Mutating a minibinder against an HTH arsR-type domain-containing protein

The target, an HTH arsR-type domain-containing protein: MKVKQTAKIFKALSNENRLELFLQIAQAEQASFEEPTCDGCFVQHIAAKLNLGAPTISHHLKELVNAELIHTEKAGKNVVARVNRETLQLVIALLKL

The starting minibinder, 89 residues long: GNEEEEVKELLKKILEQLKEYKDDFKEIYEEFDEDGEPSEDKANEFFEEILDKMDELDLDDEEDKLGKILGKYDVIMQFKDAMELFKEL

Predicted starting complex, target first:
Amino acid sequence: MKVKQTAKIFKALSNENRLELFLQIAQAEQASFEEPTCDGCFVQHIAAKLNLGAPTISHHLKELVNAELIHTEKAGKNVVARVNRETLQLVIALLKL
Amino acid sequence: GNEEEEVKELLKKILEQLKEYKDDFKEIYEEFDEDGEPSEDKANEFFEEILDKMDELDLDDEEDKLGKILGKYDVIMQFKDAMELFKEL
Repeated sequence: MKVKQTAKIFKALSNENRLELFLQIAQAEQASFEEPTCDGCFVQHIAAKLNLGAPTISHHLKELVNAELIHTEKAGKNVVARVNRETLQLVIALLKL
Repeated sequence: GNEEEEVKELLKKILEQLKEYKDDFKEIYEEFDEDGEPSEDKANEFFEEILDKMDELDLDDEEDKLGKILGKYDVIMQFKDAMELFKEL
């Protein structure tokens, strides 16, 4: 596990709006396990909840993807974002001394 | 009204912090001058590049404020305001 990759992850999550977006993606993903037809996984739904404009959301998603914190996938005209739990497990393993 | 002036003042403060990088955005805003009316796509591209630069410079508080402006107000109008402000700087 590289310290440089971990530093990128923490930098990506240091922005308050980007952190909130990441947490909302994780929350929407967990809700979809309970209600399989939940449209809440669509990024545009999450963006509306946060009152953030399209360029702001696009910027934050790009940063989260670059840090390997999320994956994105097109579903028609919509975008679905999912947490990359492998990345988080690597950080947890690194912080165990 | 007052809200428009407050947003414009905040936008000006943000662009002043980026004035050393004005040439990095020149390709985007020169297309606006040639076509006369900006598209929504061009305005979105401009602000995404602005946000990228602000993040690179660790201007997180200003980035958050711009994000709220872009979620509340018309992006084409904010792009037009930004272009006028950049010309003054």

The site comprised the target's helical stretch from P55 to E63, the loop before it (N51 to G53), and a patch formed by K11 and N15 to R18. The binder approached with helix 3, helix 4 and the loop between them, setting a largely acidic face against the target's K11, R18, H59 and K62. All structures and binding effects here, however plausible, were computed and not measured. Each design was compared with the baseline, the best sequence up to that point.

Design 1. K68E reversed the charge of a helix 4 lysine that grazed the target's N17 and L50 to L52. Predicted binding was essentially unchanged, and the baseline stayed. The glutamate made no lasting contact, suggesting that charge mattered little at this edge.

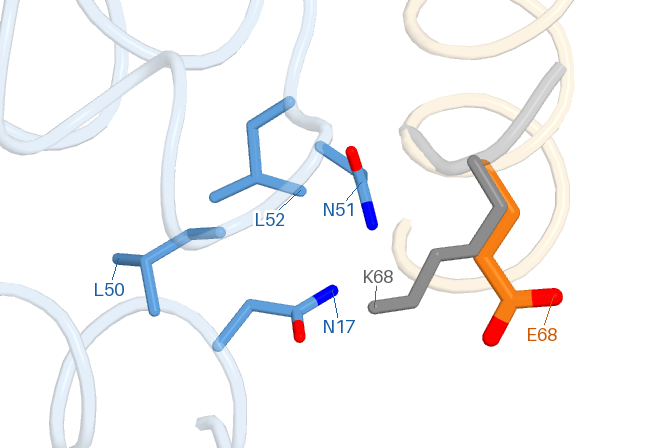
K68E beside target N17, L50, N51 and L52, with the old side chain gray, the new one orange and target residues blue. The close-ups each come from a single predicted structure, whose polar contacts are dashed; the text follows the consensus of the predictions, so the two can differ.

Design 2. G67H put a ring on a helix 4 glycine lying lightly against the target's N51 to G53 and T56. This was a poorer predicted binder and was dropped. It could not be placed reliably, probably because the close approach left little room for a large side chain.

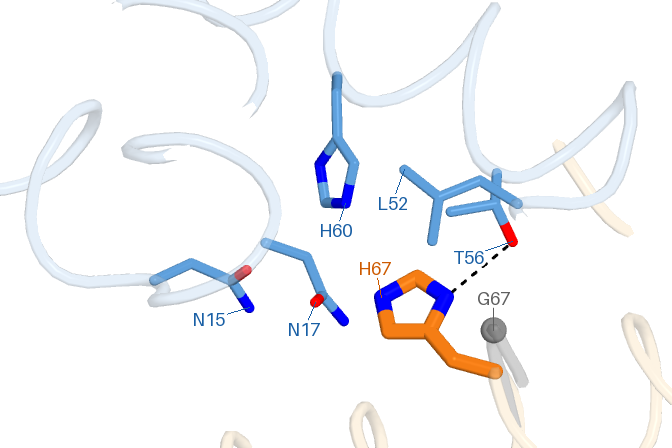
G67H with target N15, N17, L52, T56 and H60.

Design 3. D58N neutralized the binder's loop aspartate, which formed a salt bridge with target K11. The prediction came out about level, so D58 stayed. The asparagine hydrogen-bonded to the same lysine, and a neutral polar partner apparently sufficed.

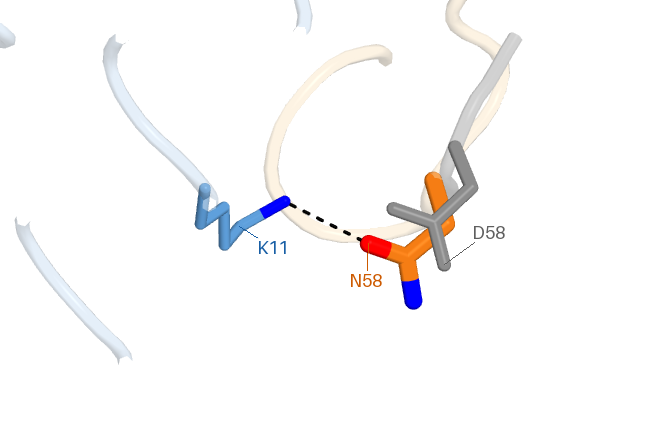
D58N with target K11.

Design 4. E48S shortened a helix 3 glutamate that hydrogen-bonded to target S58, rested against S58 and H59, and paired with K62. The result, a poorer predicted binder, was discarded. No dependable complex emerged; serine was presumably too short to span these partners.

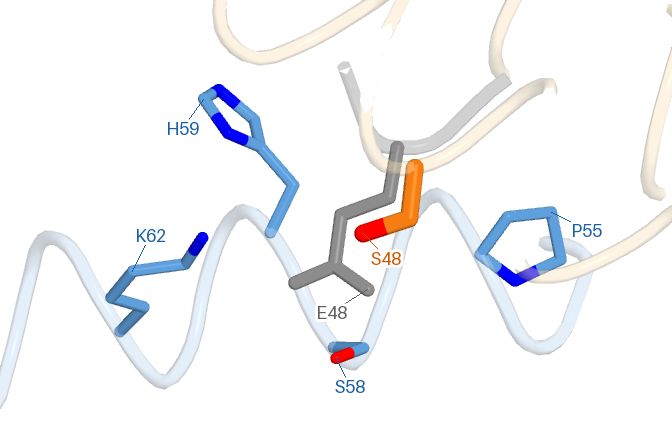
E48S with target P55, S58, H59 and K62.

Design 5. F47Y added a hydroxyl to the ring covering target P55, while E63K replaced a binder glutamate hydrogen-bonded to target H59. Together they made a much poorer predicted binder, and neither was kept. The binding mode became uncertain. Lysine may have been repelled by target R18, but the tyrosine could also have been responsible.

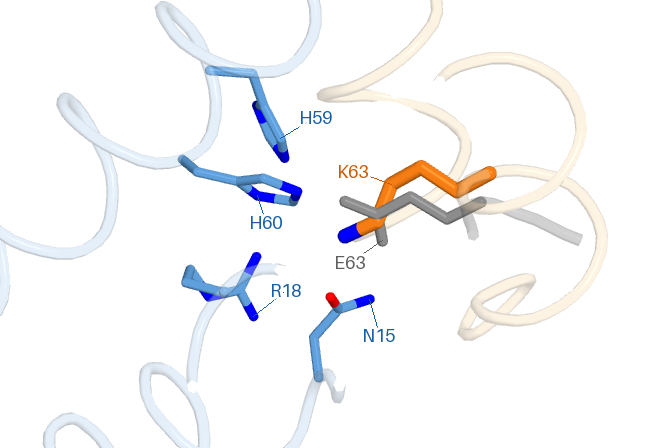
The binder's E63K with target N15, R18, H59 and H60.

Design 6. D55E lengthened an aspartate that paired with target R18 and lay against H59, near the target's E63. D64N neutralized one that hydrogen-bonded to target N15 and N17, close to the acidic E16. This much better predicted binder became the baseline. E55 kept R18 and added a salt bridge to K11, a hydrogen bond to H59 and contact with target E63, despite their like charges. N64 kept its hydrogen bonds and settled against N17. Longer reach and relief of repulsion from E16 both plausibly helped, though their shares could not be separated.

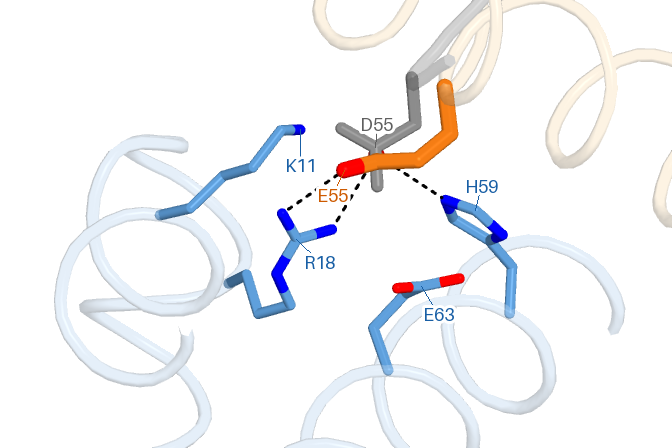
D55E with target K11, R18, H59 and E63.

Design 7. L70M exchanged a helix 4 leucine that skimmed target G53, P55 and T56. It gave a poorer predicted binder, so leucine stayed. Methionine sat against P55, and the binder's E63 gained a hydrogen bond to target N15. These contacts did not explain the loss.

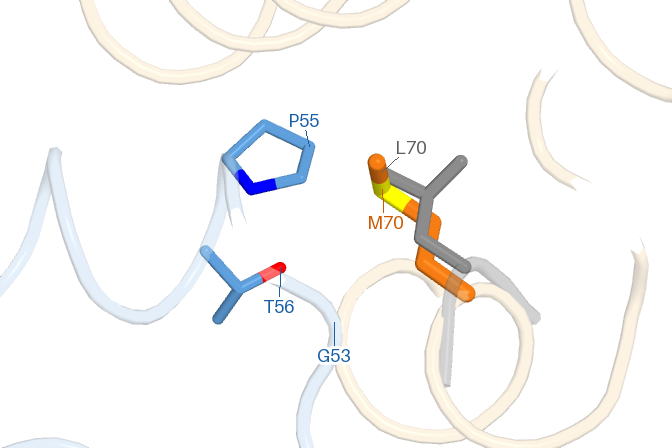
L70M with target G53, P55 and T56.

Design 8. E55S, D58E, E63S and N64S altered the binder's polar network. E55 had engaged target K11, R18 and H59; D58, K11; binder E63, R18 and H59; and N64, N15 and N17. The design was a far poorer predicted binder and was abandoned. Its placement was unreliable, probably because the serines could not reach the old partners, though no single mutation could be blamed.

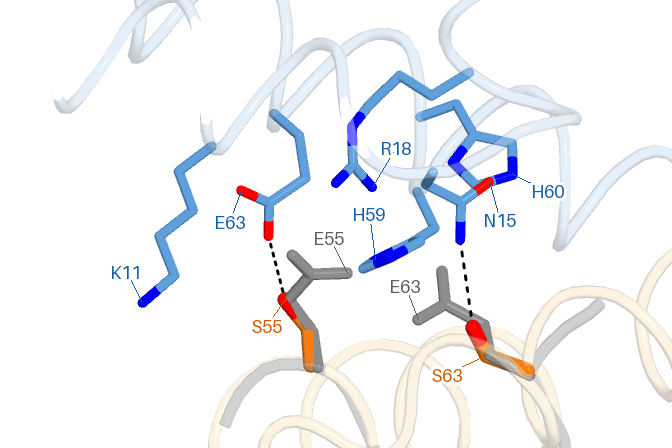
The binder's E55S and E63S with target K11, N15, R18, H59, H60 and E63.

Design 9. E48D removed one methylene from the glutamate that bound target S58 and K62. A poorer predicted binder resulted, and E48 was retained. Aspartate preserved the K62 salt bridge but lost both the hydrogen bond and the packing at S58. As with serine, reach seemed to be lacking, and charge alone was not enough.

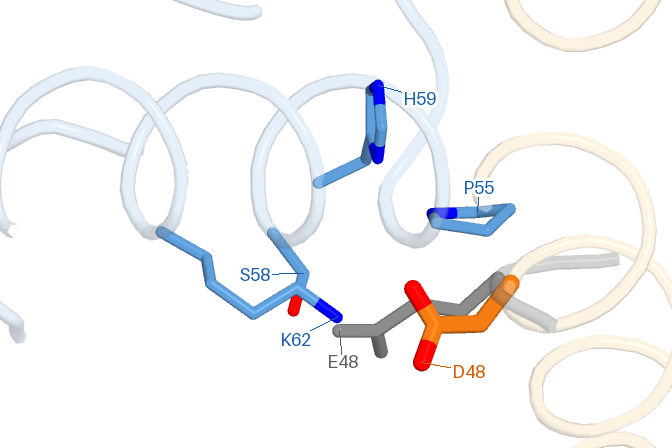
E48D with target P55, S58, H59 and K62.

Design 10. E63I put a hydrophobic side chain in place of the binder glutamate that paired with target R18 and hydrogen-bonded to H59. It was a better predicted binder and took over as baseline. Isoleucine only brushed N15, H59 and H60, so new contacts hardly accounted for the gain. Perhaps partly burying a second carboxylate near R18, which E55 already served, had cost more than it returned.

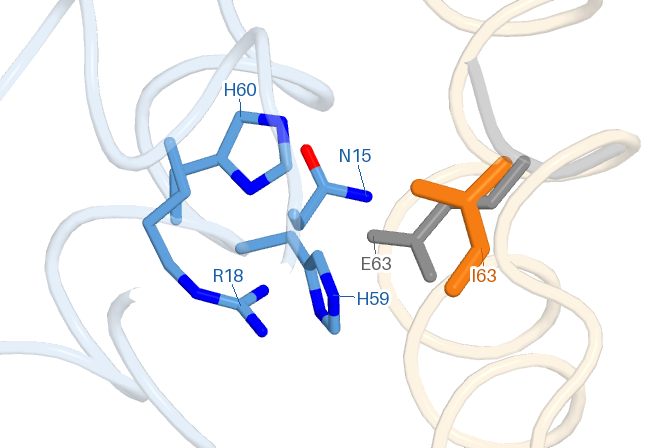
The binder's E63I with target N15, R18, H59 and H60.

Design 11. N44P, L51F, E62L and I63K came together. The binder's N44 had grazed target A54 and P55, L51 had nestled against T56 and H59, E62 had no consistent partner, and I63 had brushed N15, H59 and H60. This much poorer predicted binder was set aside. No convincing arrangement was found; a helix-disrupting proline, crowding at 51 and positive charge near target R18 were all possible causes.

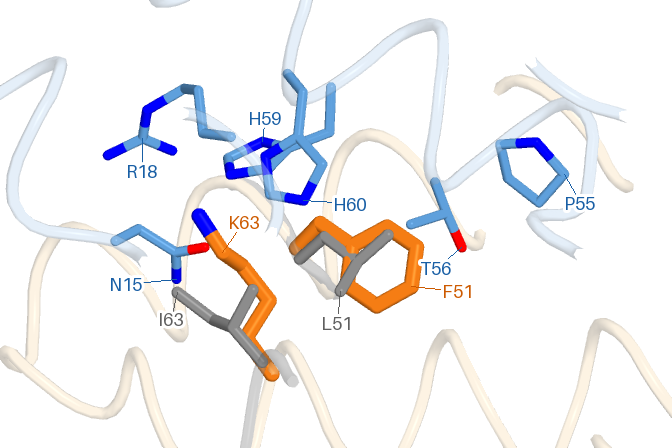
L51F and I63K, overlaid on the baseline pose, with target N15, R18, P55, T56, H59 and H60.

Design 12. N44Q extended the asparagine near target A54 and P55, and N64D restored the acid where the binder hydrogen-bonded to N15 and N17. The pair yielded a poorer predicted binder and was not adopted. Both positions kept their contacts, while binder E48 traded its K62 salt bridge for contact with P55. Renewed repulsion from target E16 would fit, but N64D was not isolated.

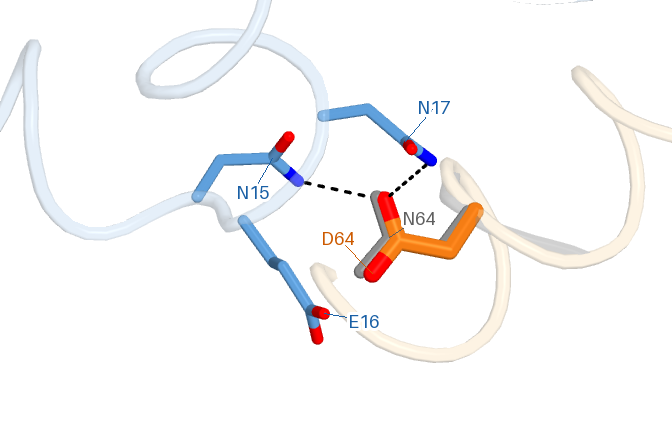
N64D with target N15, E16 and N17.

Design 13. E48T, G67T, L70Y and K72H changed residues that met, respectively, the target's S58, H59 and K62; L52, G53 and T56; P55; and, faintly, N51. The combination was a far poorer predicted binder, leaving the baseline intact. Its position on the target was unresolved. Shortening 48 and enlarging 67 echoed earlier losses, though the other mutations may have contributed.

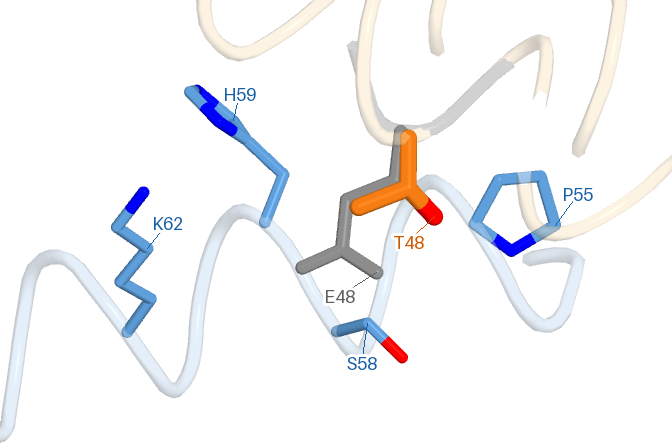
E48T with target P55, S58, H59 and K62.

Design 14. L10F, Q17E and Q78V changed binder residues with no sustained target contact, and D60Q replaced an aspartate glancing off target S14 and N15. A better predicted binder emerged, and all four entered the baseline. Q60 hydrogen-bonded to N15, while the other three remained off the interface. The binder's N44, E48 and L51 closed onto P55, although the E48–K62 and E55–K11 salt bridges were lost. The new bond and snugger fit may have explained the gain, but no mutation could be credited alone.

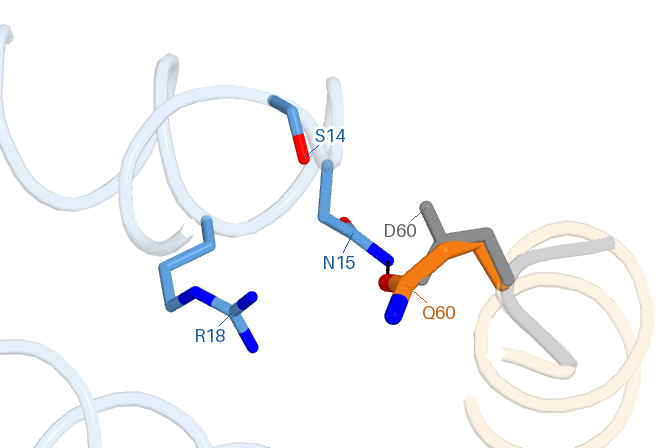
D60Q with target S14, N15 and R18.

Design 15. E55K reversed the charge that engaged target R18 and H59, and L66V trimmed a leucine just touching T56. The outcome was a much poorer predicted binder, and both were discarded. The complex could not be modelled with confidence, with lysine facing R18 the likelier cause.

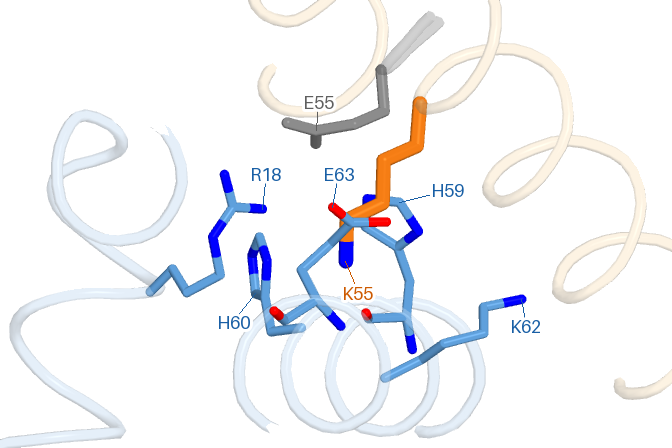
E55K, overlaid on the baseline pose, with target R18, H59, H60, K62 and E63.

Design 16. E55K was made alone, replacing the same partner of target R18 and H59. It was a far poorer predicted binder and was rejected. Again no reliable complex formed, so this mutation sufficed without L66V. Lysine presumably turned attraction to R18 into repulsion, which the target's nearby E63 did not offset.

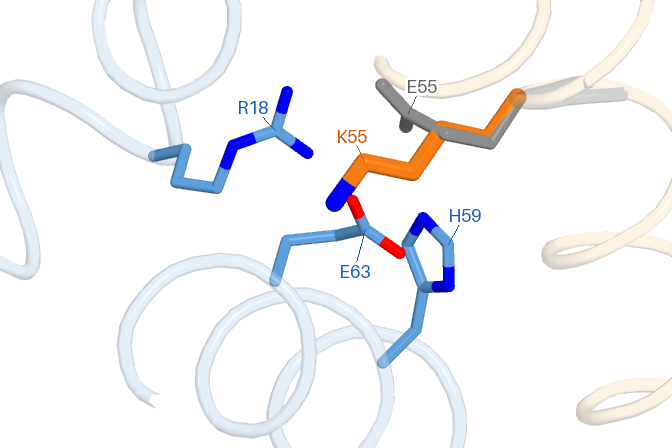
E55K, overlaid on the baseline pose, with target R18, H59 and E63.

Design 17. F47L, E48D and L51M changed the binder's cluster around target P55, in which E48 also held S58 and L51 met T56 and H59. I63D put an acid at the light contact with N15, H59 and H60. This made a much poorer predicted binder, and nothing was carried forward. The docking was uncertain. E48D had already hurt alone, and looser packing or renewed charge at 63 may have added to the damage.

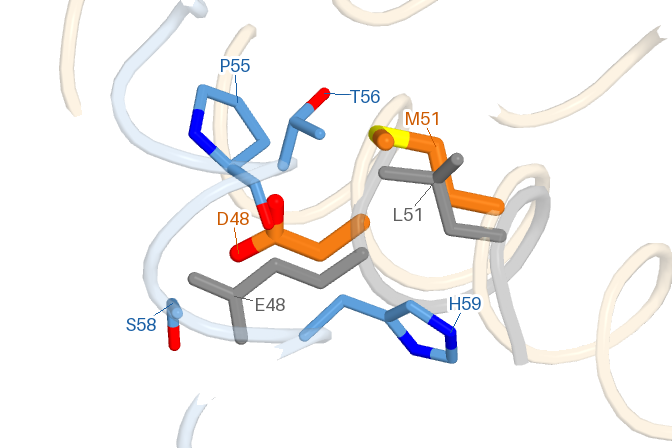
E48D and L51M, overlaid on the baseline pose, with target P55, T56, S58 and H59.

Design 18. N44D charged the asparagine resting on target P55, and E55S shortened the glutamate bound to R18 and H59. The variant, a far poorer predicted binder, was dropped. D44 still met P55, but S55 hydrogen-bonded only to target E63. Losing R18 and H59 was the probable cause, although N44D could not be excluded.

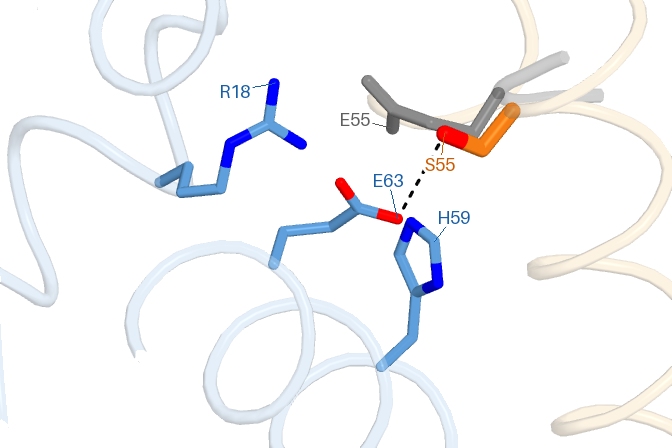
E55S with target R18, H59 and E63.

Design 19. E55T replaced that same partner of R18 and H59, and N64H replaced the asparagine bridging target N15 and N17. This was a much poorer predicted binder, so the baseline held. T55 kept a hydrogen bond to H59 but lost R18, and H64 bonded only to N17. The binder's E48 regained K62 but left P55 and loosened at S58, while L51 also left P55. These losses probably outweighed the recovered salt bridge.

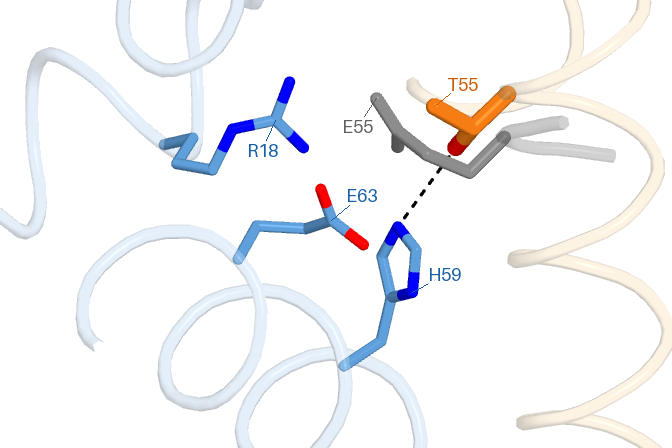
E55T with target R18, H59 and E63.

The best overall was design 14, a far better predicted binder than the start, with a confidently modelled interface. It carried L10F, Q17E, D55E, D60Q, E63I, D64N and Q78V.

Its sequence: GNEEEEVKEFLKKILEELKEYKDDFKEIYEEFDEDGEPSEDKANEFFEEILDKMEELDLQDEINKLGKILGKYDVIMVFKDAMELFKEL

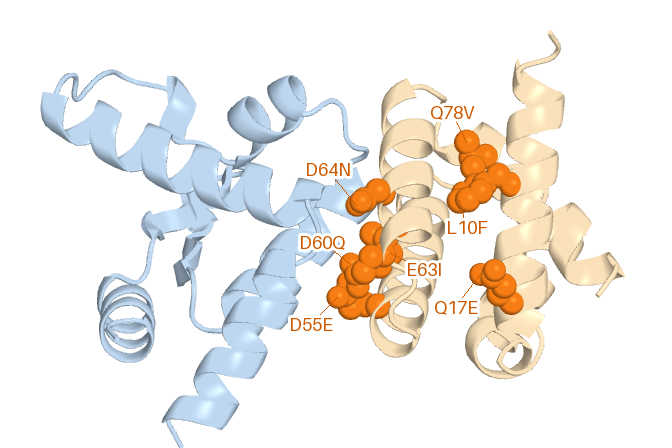
The final complex, with the target pale blue, the binder pale orange and side chains differing from the start as orange spheres.

Against this target, the predictions favored a glutamate at binder position 55, long and acidic enough to engage R18 and H59 together. They also favored glutamate at 48, apparently more for reaching S58 than for pairing with K62, which the binder's D52 also served. Target P55 was covered by the binder's N44, F47, E48, L51 and L70, and glycine at 67 allowed a backbone hydrogen bond with target G53.

Toward the target's N15 and N17, the preferred designs carried neutral amides at 60 and 64, although each arrived with other mutations. Isoleucine outperformed glutamate at binder position 63. Position 58 accepted aspartate or asparagine opposite target K11, and 68 tolerated either charge. The predictions argued against lysine or short side chains at 55, shortening 48, bulk at 67 and methionine at 70, and, less conclusively, against lysine at 63 or an acid at 64.